# Nanobody substitutions against a bacterial phosphoribosyl-AMP cyclohydrolase

The target, phosphoribosyl-AMP cyclohydrolase: MDLIPAIVQDFESKEVLMLAWMNRNSIKLTSKTGKATYWSRSRSEIWVKGATSGHFQEVKEIKFDCDADAVLLLVKQIGVACHTGEMSCFHNLVNLEN

The starting nanobody binder, numbered sequentially like the target: QVQLQESGGGLVQAGGSLRLSCVASGRITNSTGMVWFRQAPGKERKFVAAIVDTDTSYAESVKGRFTISRDNAKNTVHLQMNSLKPEDTAVYYCHSMTRRSIEGYWGKGTQVTVSS

Predicted starting complex, target first:
């Protein structure tokens, strides 16, 4: 299985928290342990979300899209999802002009 | 409540080998994710290796040199470390990922020092 994008959404608020990437091993770790685990493209290694910060993501649901080329994770976010300190990594607005 | 205890660290010359062990007080099953991390002085804790079921994964810096394995009968996970380099000097931590704990469990760590 190649890398597929993972959309990460808060289970309660439905806020989209981040976009990450997963391979076979990260999906296996996630599905068996219930703790969100991704593939870091920059480090070429497994990334256990929260292992450094304590901001783990408890997985409530895992869903593939209809073509199985993307995955949706519904998670209970411990602390904040983004390294910037924001709840969501989608916090930089772009003006809708021109 | 699960407790993890690492052992097998020590001082070794570059090119040498060490075998780390992590013993859990609670049951380890194939669905338990077991992860080794390491932390060098002044640096953040970094991923080294993970095992769940029969699937293993390694940091790029240790691929081909380190091997993670699990003995469920003994509630033990091992990290076989070969061809050690001074850059491998760190405190090595065992971490368990389970559905029963949000943060998982951490061992106290074992020091590995690789002299040149």
């Amino acid at each position: 299985m190649d890398l597929i994008p993972a959309i990460v959404q808060d289970f309660e608020s439905k806020e989209v928290l981040m976009l990450a990437w997963m391979n076979r091993n990260s999906i296996k770790l996630t599905s068996k342990t219930g703790k969100a685990t991704y593939w870091s493209r920059s480090r070429s290694e497994i990334w256990v979300k929260g292992a450094t910060s304590g901001h783990f993501q408890e997985v409530k649901e895992i869903k593939f899209d209809c073509d199985a080329d993307a995955v949706l994770l519904l998670v209970k976010q411990i602390g904040v999802a983004c390294h910037t300190g924001e709840m969501s990594c989608f916090h930089n607005l772009v003006n809708l002009e021109n | 409540q699960v407790q993890l205890q690492e052992s097998g660290g020590g001082l070794v010359q570059a090119g040498g080998s060490l075998r780390l062990s992590c013993v859990a007080s609670g049951r380890i099953t194939n669905s338990t994710g077991m992860v080794w991390f390491r932390q060098a002085p002044g640096k953040e804790r970094k991923f080294v290796a993970a095992i769940v079921d029969t699937d293993t994964s390694y940091a790029e810096s240790v691929k081909g040199r380190f091997t993670i394995s699990r003995d469920n009968a003994k509630n033990t996970v091992h990290l076989q470390m070969n061809s050690l380099k001074p850059e491998d000097t760190a405190v090595y931590y065992c971490h368990s990922m389970t559905r029963r704990s949000i943060e998982g469990y951490w061992g106290k760590g074992t020091q590995v020092t690789v002299s040149s």

Every structure and effect described here is a computed prediction, and none rests on measured binding.

1. D53P replaces a binder CDR2 aspartate that forms a salt bridge with target K32. Keep or toss, binding-wise? Toss; predicted binding is worse than for the starting design. The variant finds no reliable placement on the target. Proline cannot pair with lysine and also restricts the backbone, so either lost charge or an altered loop could be responsible.

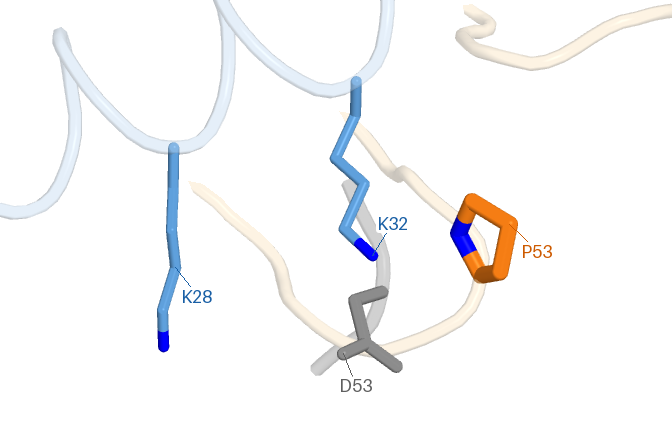
D53P is shown near target K28 and K32, with the old side chain gray, the new one orange and target residues blue. Dashes in these pictures mark polar contacts in a single prediction; the text follows the consensus of the predictions, so the two can differ.

2. The binder's D55, also in CDR2, lies against target K28 and forms a salt bridge with it. What verdict would you give D55Q? Neutral; predicted binding is about flat, and the starting design stays. Glutamine gives up the bridge but still rests against K28, which suggests that this charge pair adds little here.

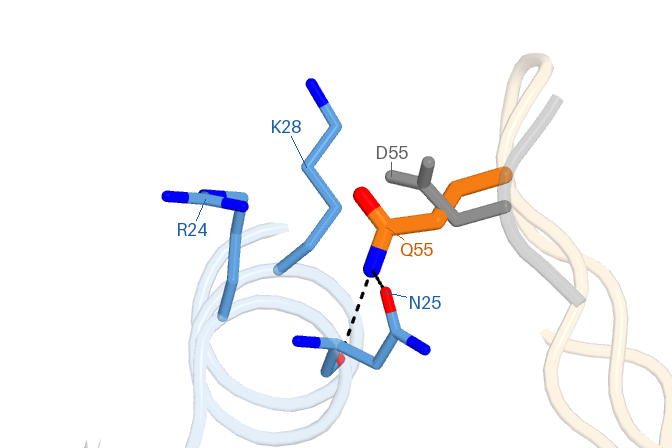
D55Q is shown with target R24, N25 and K28.

3. A50L+R99Y+E103M alters the binder's A50 in CDR2, which grazes target L29, and two CDR3 residues. R99 hydrogen-bonds to the backbone of target S31 and T33 and touches G34, while E103 lies against target F56. Is this a help, a hindrance, or neither? A hindrance; modelled binding is worse, with no dependable pose. Tyrosine may be unable to replace arginine's bond to the backbone at S31, or leucine may crowd L29, but the three effects cannot be separated.

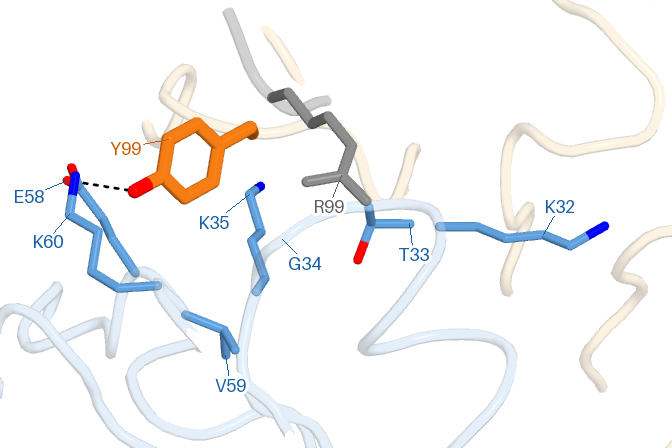
R99Y is shown with target K32 through K35 and E58 through K60.

4. S31D+E103G changes the binder's S31 in CDR1, which touches target K32, and its E103, which contacts target F56. Would you keep or toss the pair? Keep; predicted binding improves, and this becomes the best design so far. The binder's D31 forms a salt bridge with K32 while its D53 loses one, and G103 only brushes target K35 and F56. Acid beside a lysine, or freedom from a bulky side chain in CDR3, could explain the gain, though neither is tested alone.

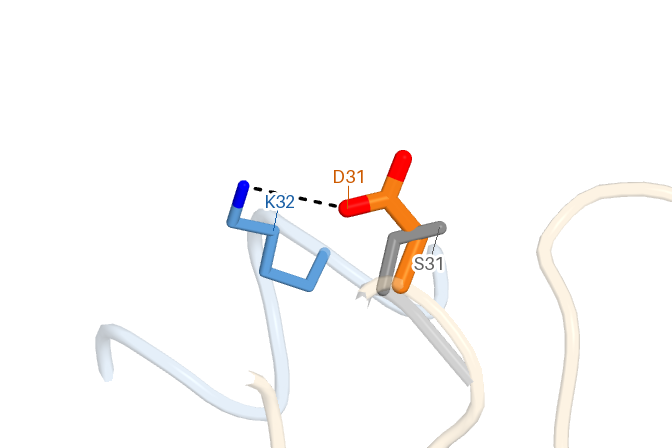
S31D is shown beside target K32.

5. In the binder's CDR2, V52 sits against target K28, L29 and K32, and S57 against target N25 and I46. What is your verdict on V52T+S57D? Unfavourable; predicted binding falls far below the best design so far, and the pose becomes uncertain. Both substitutions add polarity beside hydrophobic side chains, a hydroxyl near L29 and a charge near I46, which may be costly to shield from water.

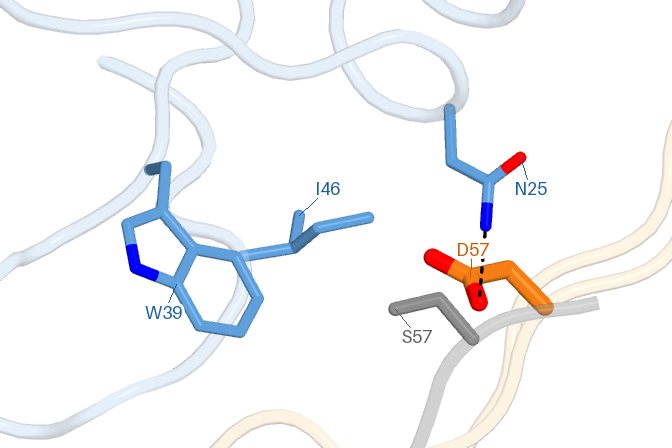
S57D is shown with target N25, W39 and I46.

6. S57G+R99Y+I102E replaces the binder's S57, next to target N25 and I46, its R99, bonded to the backbone of target S31 and T33, and its I102, which skims target K35. Does it help, hinder, or do neither? It hinders; computed binding is far worse, and no convincing complex emerges. R99Y has now appeared in two unsuccessful combinations, which casts suspicion on losing the arginine without proving the case.

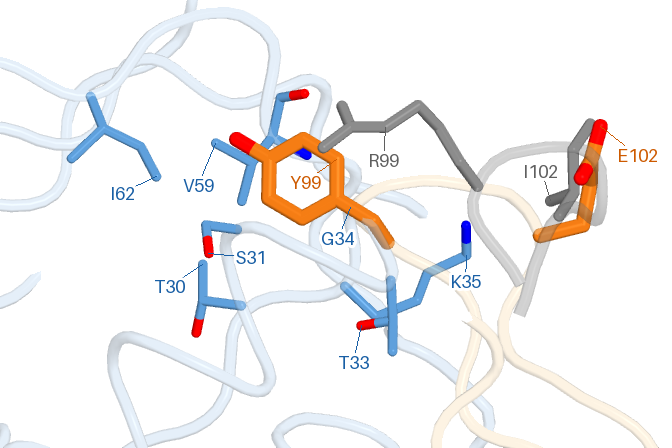
R99Y and I102E, laid onto the earlier design's pose, are shown with target residues including S31, T33, G34 and K35.

7. T98S+S101Q+I102P falls within the binder's CDR3, where T98 and S101 make backbone hydrogen bonds to target K35 and I102 hardly reaches it. Keep or toss? Keep; binding is predicted to improve, and all three join S31D+E103G in the best design so far. Both bonds survive, and P102 lightly touches target K35 and E58. Elsewhere, binder A50 meets target L29, binder V52 trades target K28 for T33, and the bridge to K32 passes from binder D31 back to D53. Proline may steady the loop, but the credit belongs to the set.

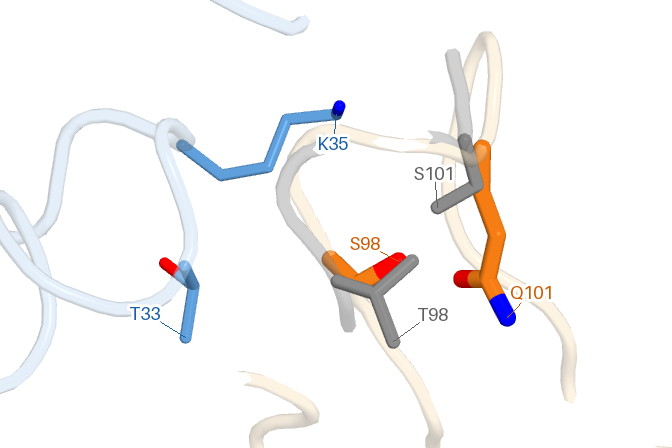
T98S and S101Q are shown with target T33 and K35.

8. The binder's N30 in CDR1 has no lasting contact with the target, and its G103 brushes target K35 and F56. How would you judge N30D+G103E? Unfavourable; predicted binding drops sharply, with no trustworthy pose. The reshaped CDR3 may no longer accommodate the original glutamate, or the new CDR1 charge may be harmful. The contacts do not settle it.

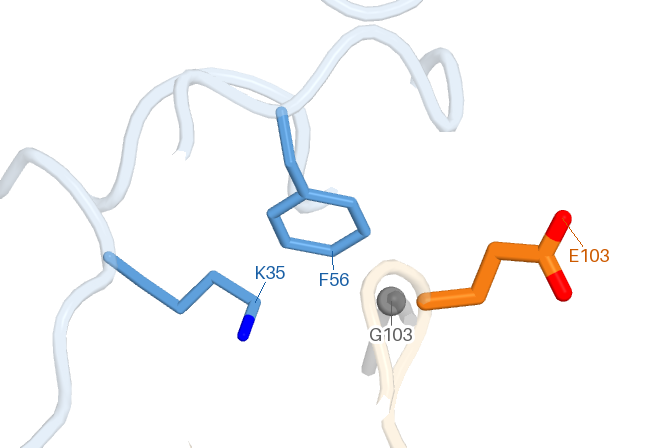
G103E is shown with target K35 and F56.

9. D55Q+G103Q changes the binder's D55, now salt-bridged to both target K28 and K32, and its G103, lightly touching target K35 and F56. Is that a help, a hindrance, or neither? A hindrance; modelled binding is worse than for the best design so far. Q55 hydrogen-bonds to target N25 and Q103 rests on F56, while binder D31 and D53 pick up bridges to K32 and K28 respectively. Since D55Q was neutral earlier, losing glycine is a plausible cause, although D55 now has more to lose.

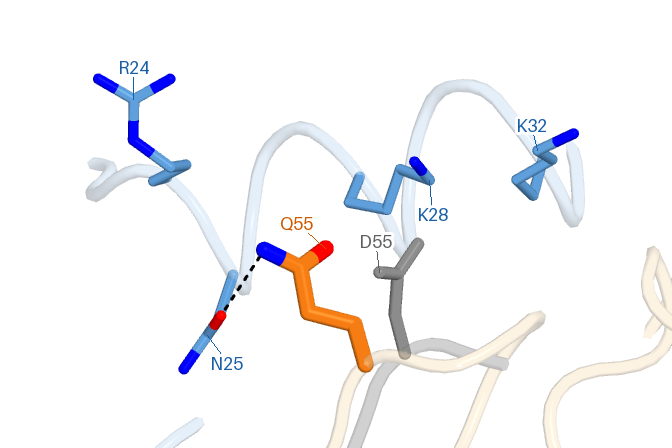
D55Q is shown with target R24, N25, K28 and K32.

10. N30D+S57T+S98T involves the binder's N30, without a steady partner, its S57, against target N25, and its S98, bonded through the backbone to target K35. Should it be kept or tossed? Tossed; expected binding is far worse. D30 still has no partner, T98 retains the bond, and T57 reaches target L29. Binder V52 loses target L29 and T33, and binder F47 loses target E45, while binder F37 gains target V48 and A51. The added methyl at binder position 57 may displace useful packing, though N30D is also shared with trial 8.

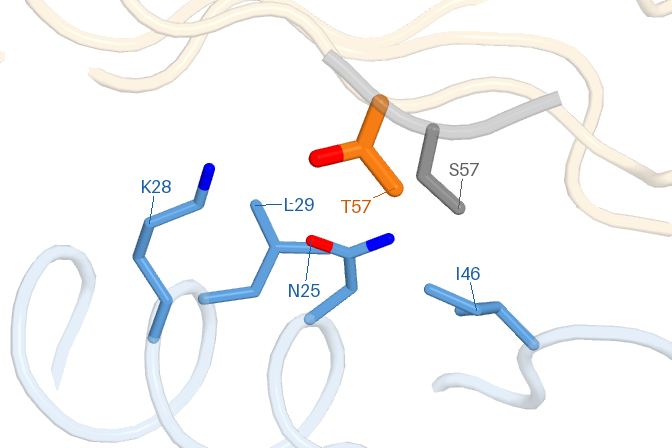
S57T is shown with target N25, K28, L29 and I46.

11. The binder's M97 in CDR3 nestles against target T33, K35 and V48. What verdict would you give M97T? Unfavourable; predicted binding plunges, and the binder has no well-defined position. This lone substitution shows that the site matters. Methionine's long, flexible, nonpolar side chain probably fills a space that short, polar threonine cannot.

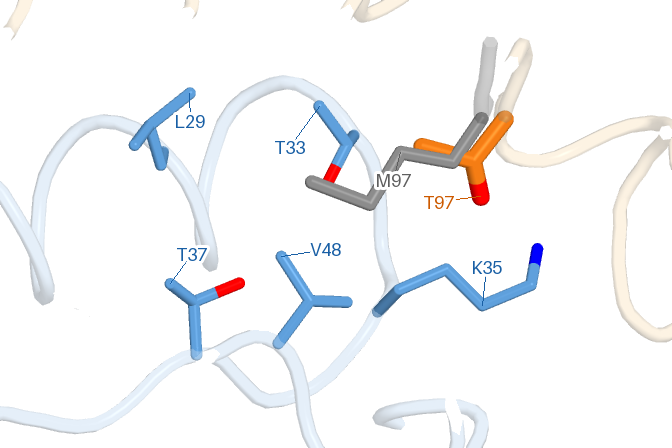
M97T is shown with target L29, T33, K35, T37 and V48.

12. G33E+P102K replaces the binder's G33 in CDR1, just touching target T33, and its P102, just touching target K35 and E58. Would you call it a help, a hindrance, or neither? A hindrance; computed binding is much worse, and the pose is unreliable. Glutamate may not fit where glycine sat, and lysine gives up proline's backbone restraint, so either could be at fault.

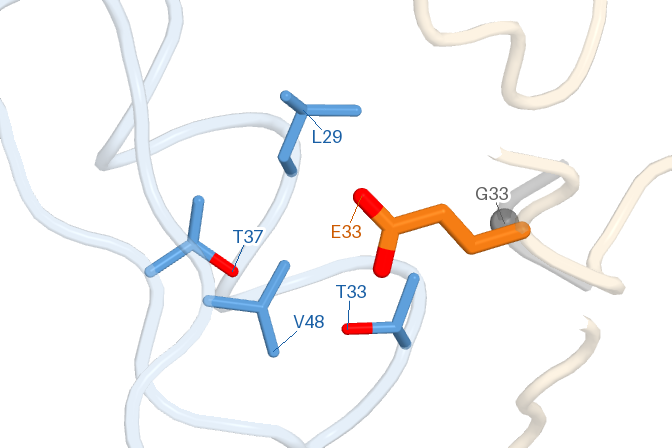
G33E is shown with target L29, T33, T37 and V48.

13. T32L+D55E+M97Q alters the binder's T32 in CDR1, which grazes target T33, its D55, paired with target K28 and K32, and its M97, against target T33, K35 and V48. Keep or toss, for binding? Toss; the prediction is far worse, with no credible pose. Glutamine has roughly methionine's length but a polar tip. Alongside M97T, this fits a need for nonpolar bulk there, though the other substitutions may contribute.

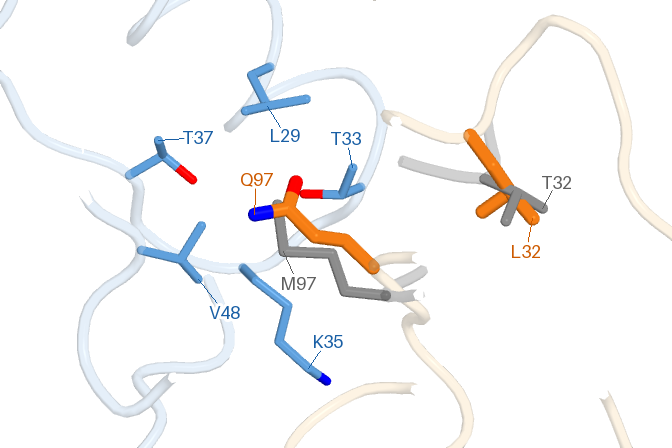
M97Q and T32L are shown with target L29, T33, K35, T37 and V48.

14. The binder's V52 contacts target L29, K32 and T33, while its P102 sits at the edge of target K35 and E58. Where do you come down on V52L+P102Q? Unfavourable; predicted binding goes down a long way. L52 keeps L29 and K32 but exchanges T33 for K28, and Q102 makes no steady contact. Binder A50 loses L29, and binder D53 loses K32, bridge included. Leucine may push CDR2 out of position, though removing proline could also matter.

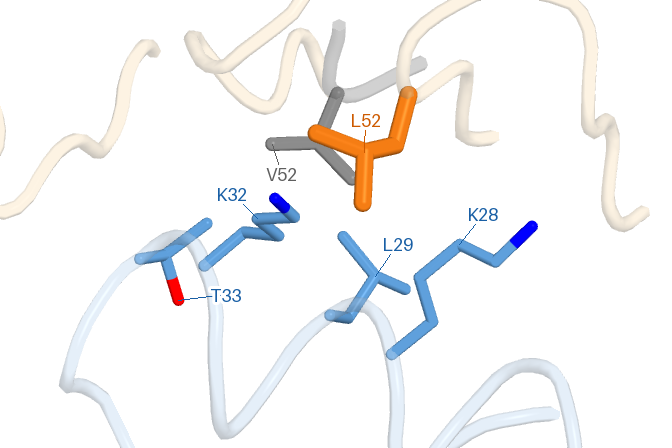
V52L is shown with target K28, L29, K32 and T33.

15. The binder's T56 in CDR2 makes only glancing contact with target N25. Is T56M a help, a hindrance, or neither? Neither, really; modelled binding is about the same, and the best design so far keeps its threonine. Methionine likewise only skims N25, and binder V52 loses its contact with target T33. This side chain probably faces mostly toward solvent.

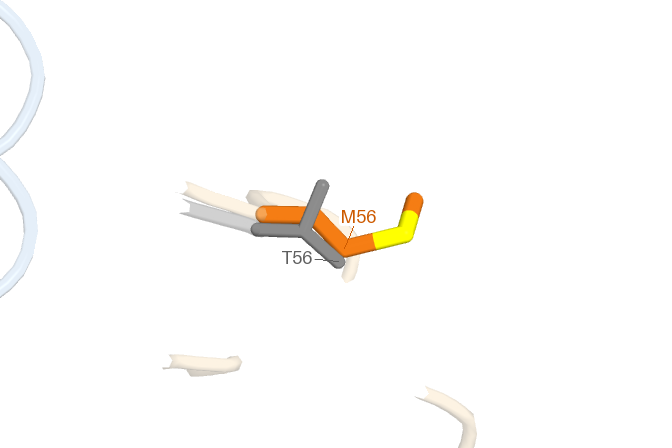
T56M is shown with no target residue close enough to draw.

16. H95F replaces a histidine at the base of the binder's CDR3 that rests on target A51. Do you keep it or toss it? Keep; predicted binding improves greatly, making this the best design so far. F95 contacts target V48 and F56 as well as A51, and binder G103 gains a backbone hydrogen bond to target E58, although binder V52 loses target T33. A nonpolar ring probably suits this hydrophobic patch better than polar histidine, and here the gain traces to a single substitution.

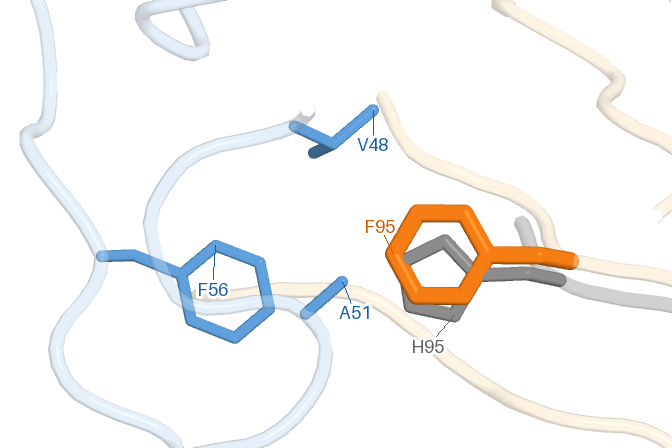
H95F is shown with target V48, A51 and F56.

17. D55R+S98T+G103D changes the binder's D55, bridged to target K28 and K32, and its S98 and G103, which make backbone hydrogen bonds to target K35 and E58 respectively. What verdict does it earn? Unfavourable; predicted binding is far below the best design so far. R55 brings positive charge close to target R24 and K28. T98 holds its bond, but D103 loses the one to E58, and binder K46 loses a bridge to target E45. Repulsion and a disturbed CDR3 are both likely contributors.

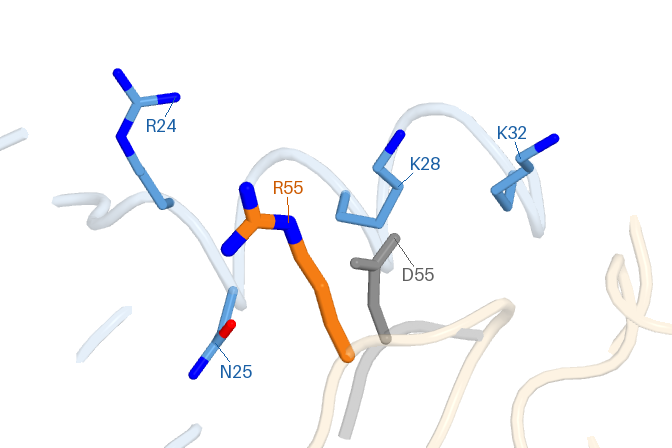
D55R is shown with target R24, N25, K28 and K32.

18. T32V+G103I+G104L affects the binder's T32, grazing target T33, its G103, bonded to target E58, and its G104 in CDR3, brushing target F56. Help, hindrance, or neither? A hindrance; expected binding is far worse. V32 still only grazes T33, neither I103 nor L104 holds a steady contact, and the bond to E58 disappears. The glycines may permit a backbone shape that bulky residues resist.

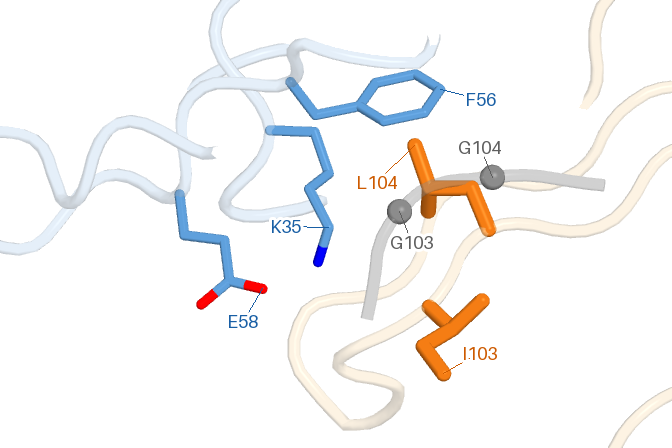
G103I and G104L are shown with target K35, F56 and E58.

The best design overall comes from trial 16. It carries S31D+H95F+T98S+S101Q+I102P+E103G and is predicted to bind far better than the starting nanobody, with a confidently modelled interface.

Its sequence is: QVQLQESGGGLVQAGGSLRLSCVASGRITNDTGMVWFRQAPGKERKFVAAIVDTDTSYAESVKGRFTISRDNAKNTVHLQMNSLKPEDTAVYYCFSMSRRQPGGYWGKGTQVTVSS

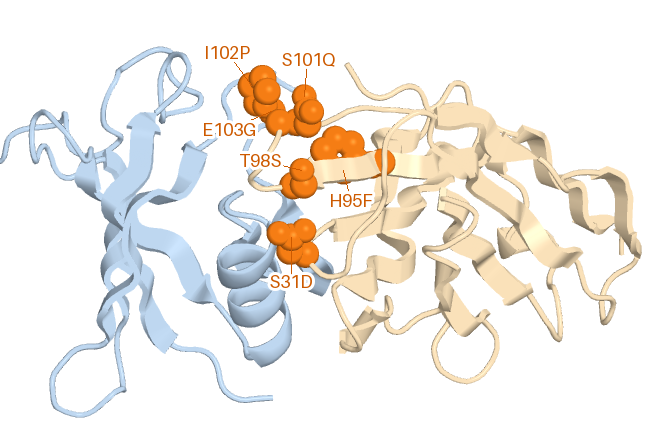
The whole final complex is shown with the target pale blue, the binder pale orange and side chains that differ from the start as orange spheres.

Against this target, the predictions most clearly favor nonpolar side chains at two CDR3 positions: phenylalanine at binder position 95, against target V48, A51 and F56, and methionine at 97, against target T33, K35 and V48. The rest of that loop grips largely through backbone hydrogen bonds, from binder S98 and Q101 to target K35, from R99 to target S31 and T33, and from G103 to target E58. Retaining binder R99, P102 and G103 appears favorable, though that evidence comes from combined substitutions.

In CDR2, the predictions favor the compact A50 and V52 against target L29, a small serine at 57 beside target N25, and aspartates facing target K28 and K32. Binder D55 can give way to glutamine in at least one setting, and position 56 tolerates methionine. Binder framework residues also contribute in the model, though no trial tests them: E44 and K46 pair with target R43 and E45, F47 lies on target E45 and I46, and W106 on target A51.

The predictions argue against proline at binder position 53 and a polar residue at 97. Less firmly, they argue against positive charge at 55, aspartate at 30, and larger side chains in place of the binder's G33, V52, S57, G103 or G104.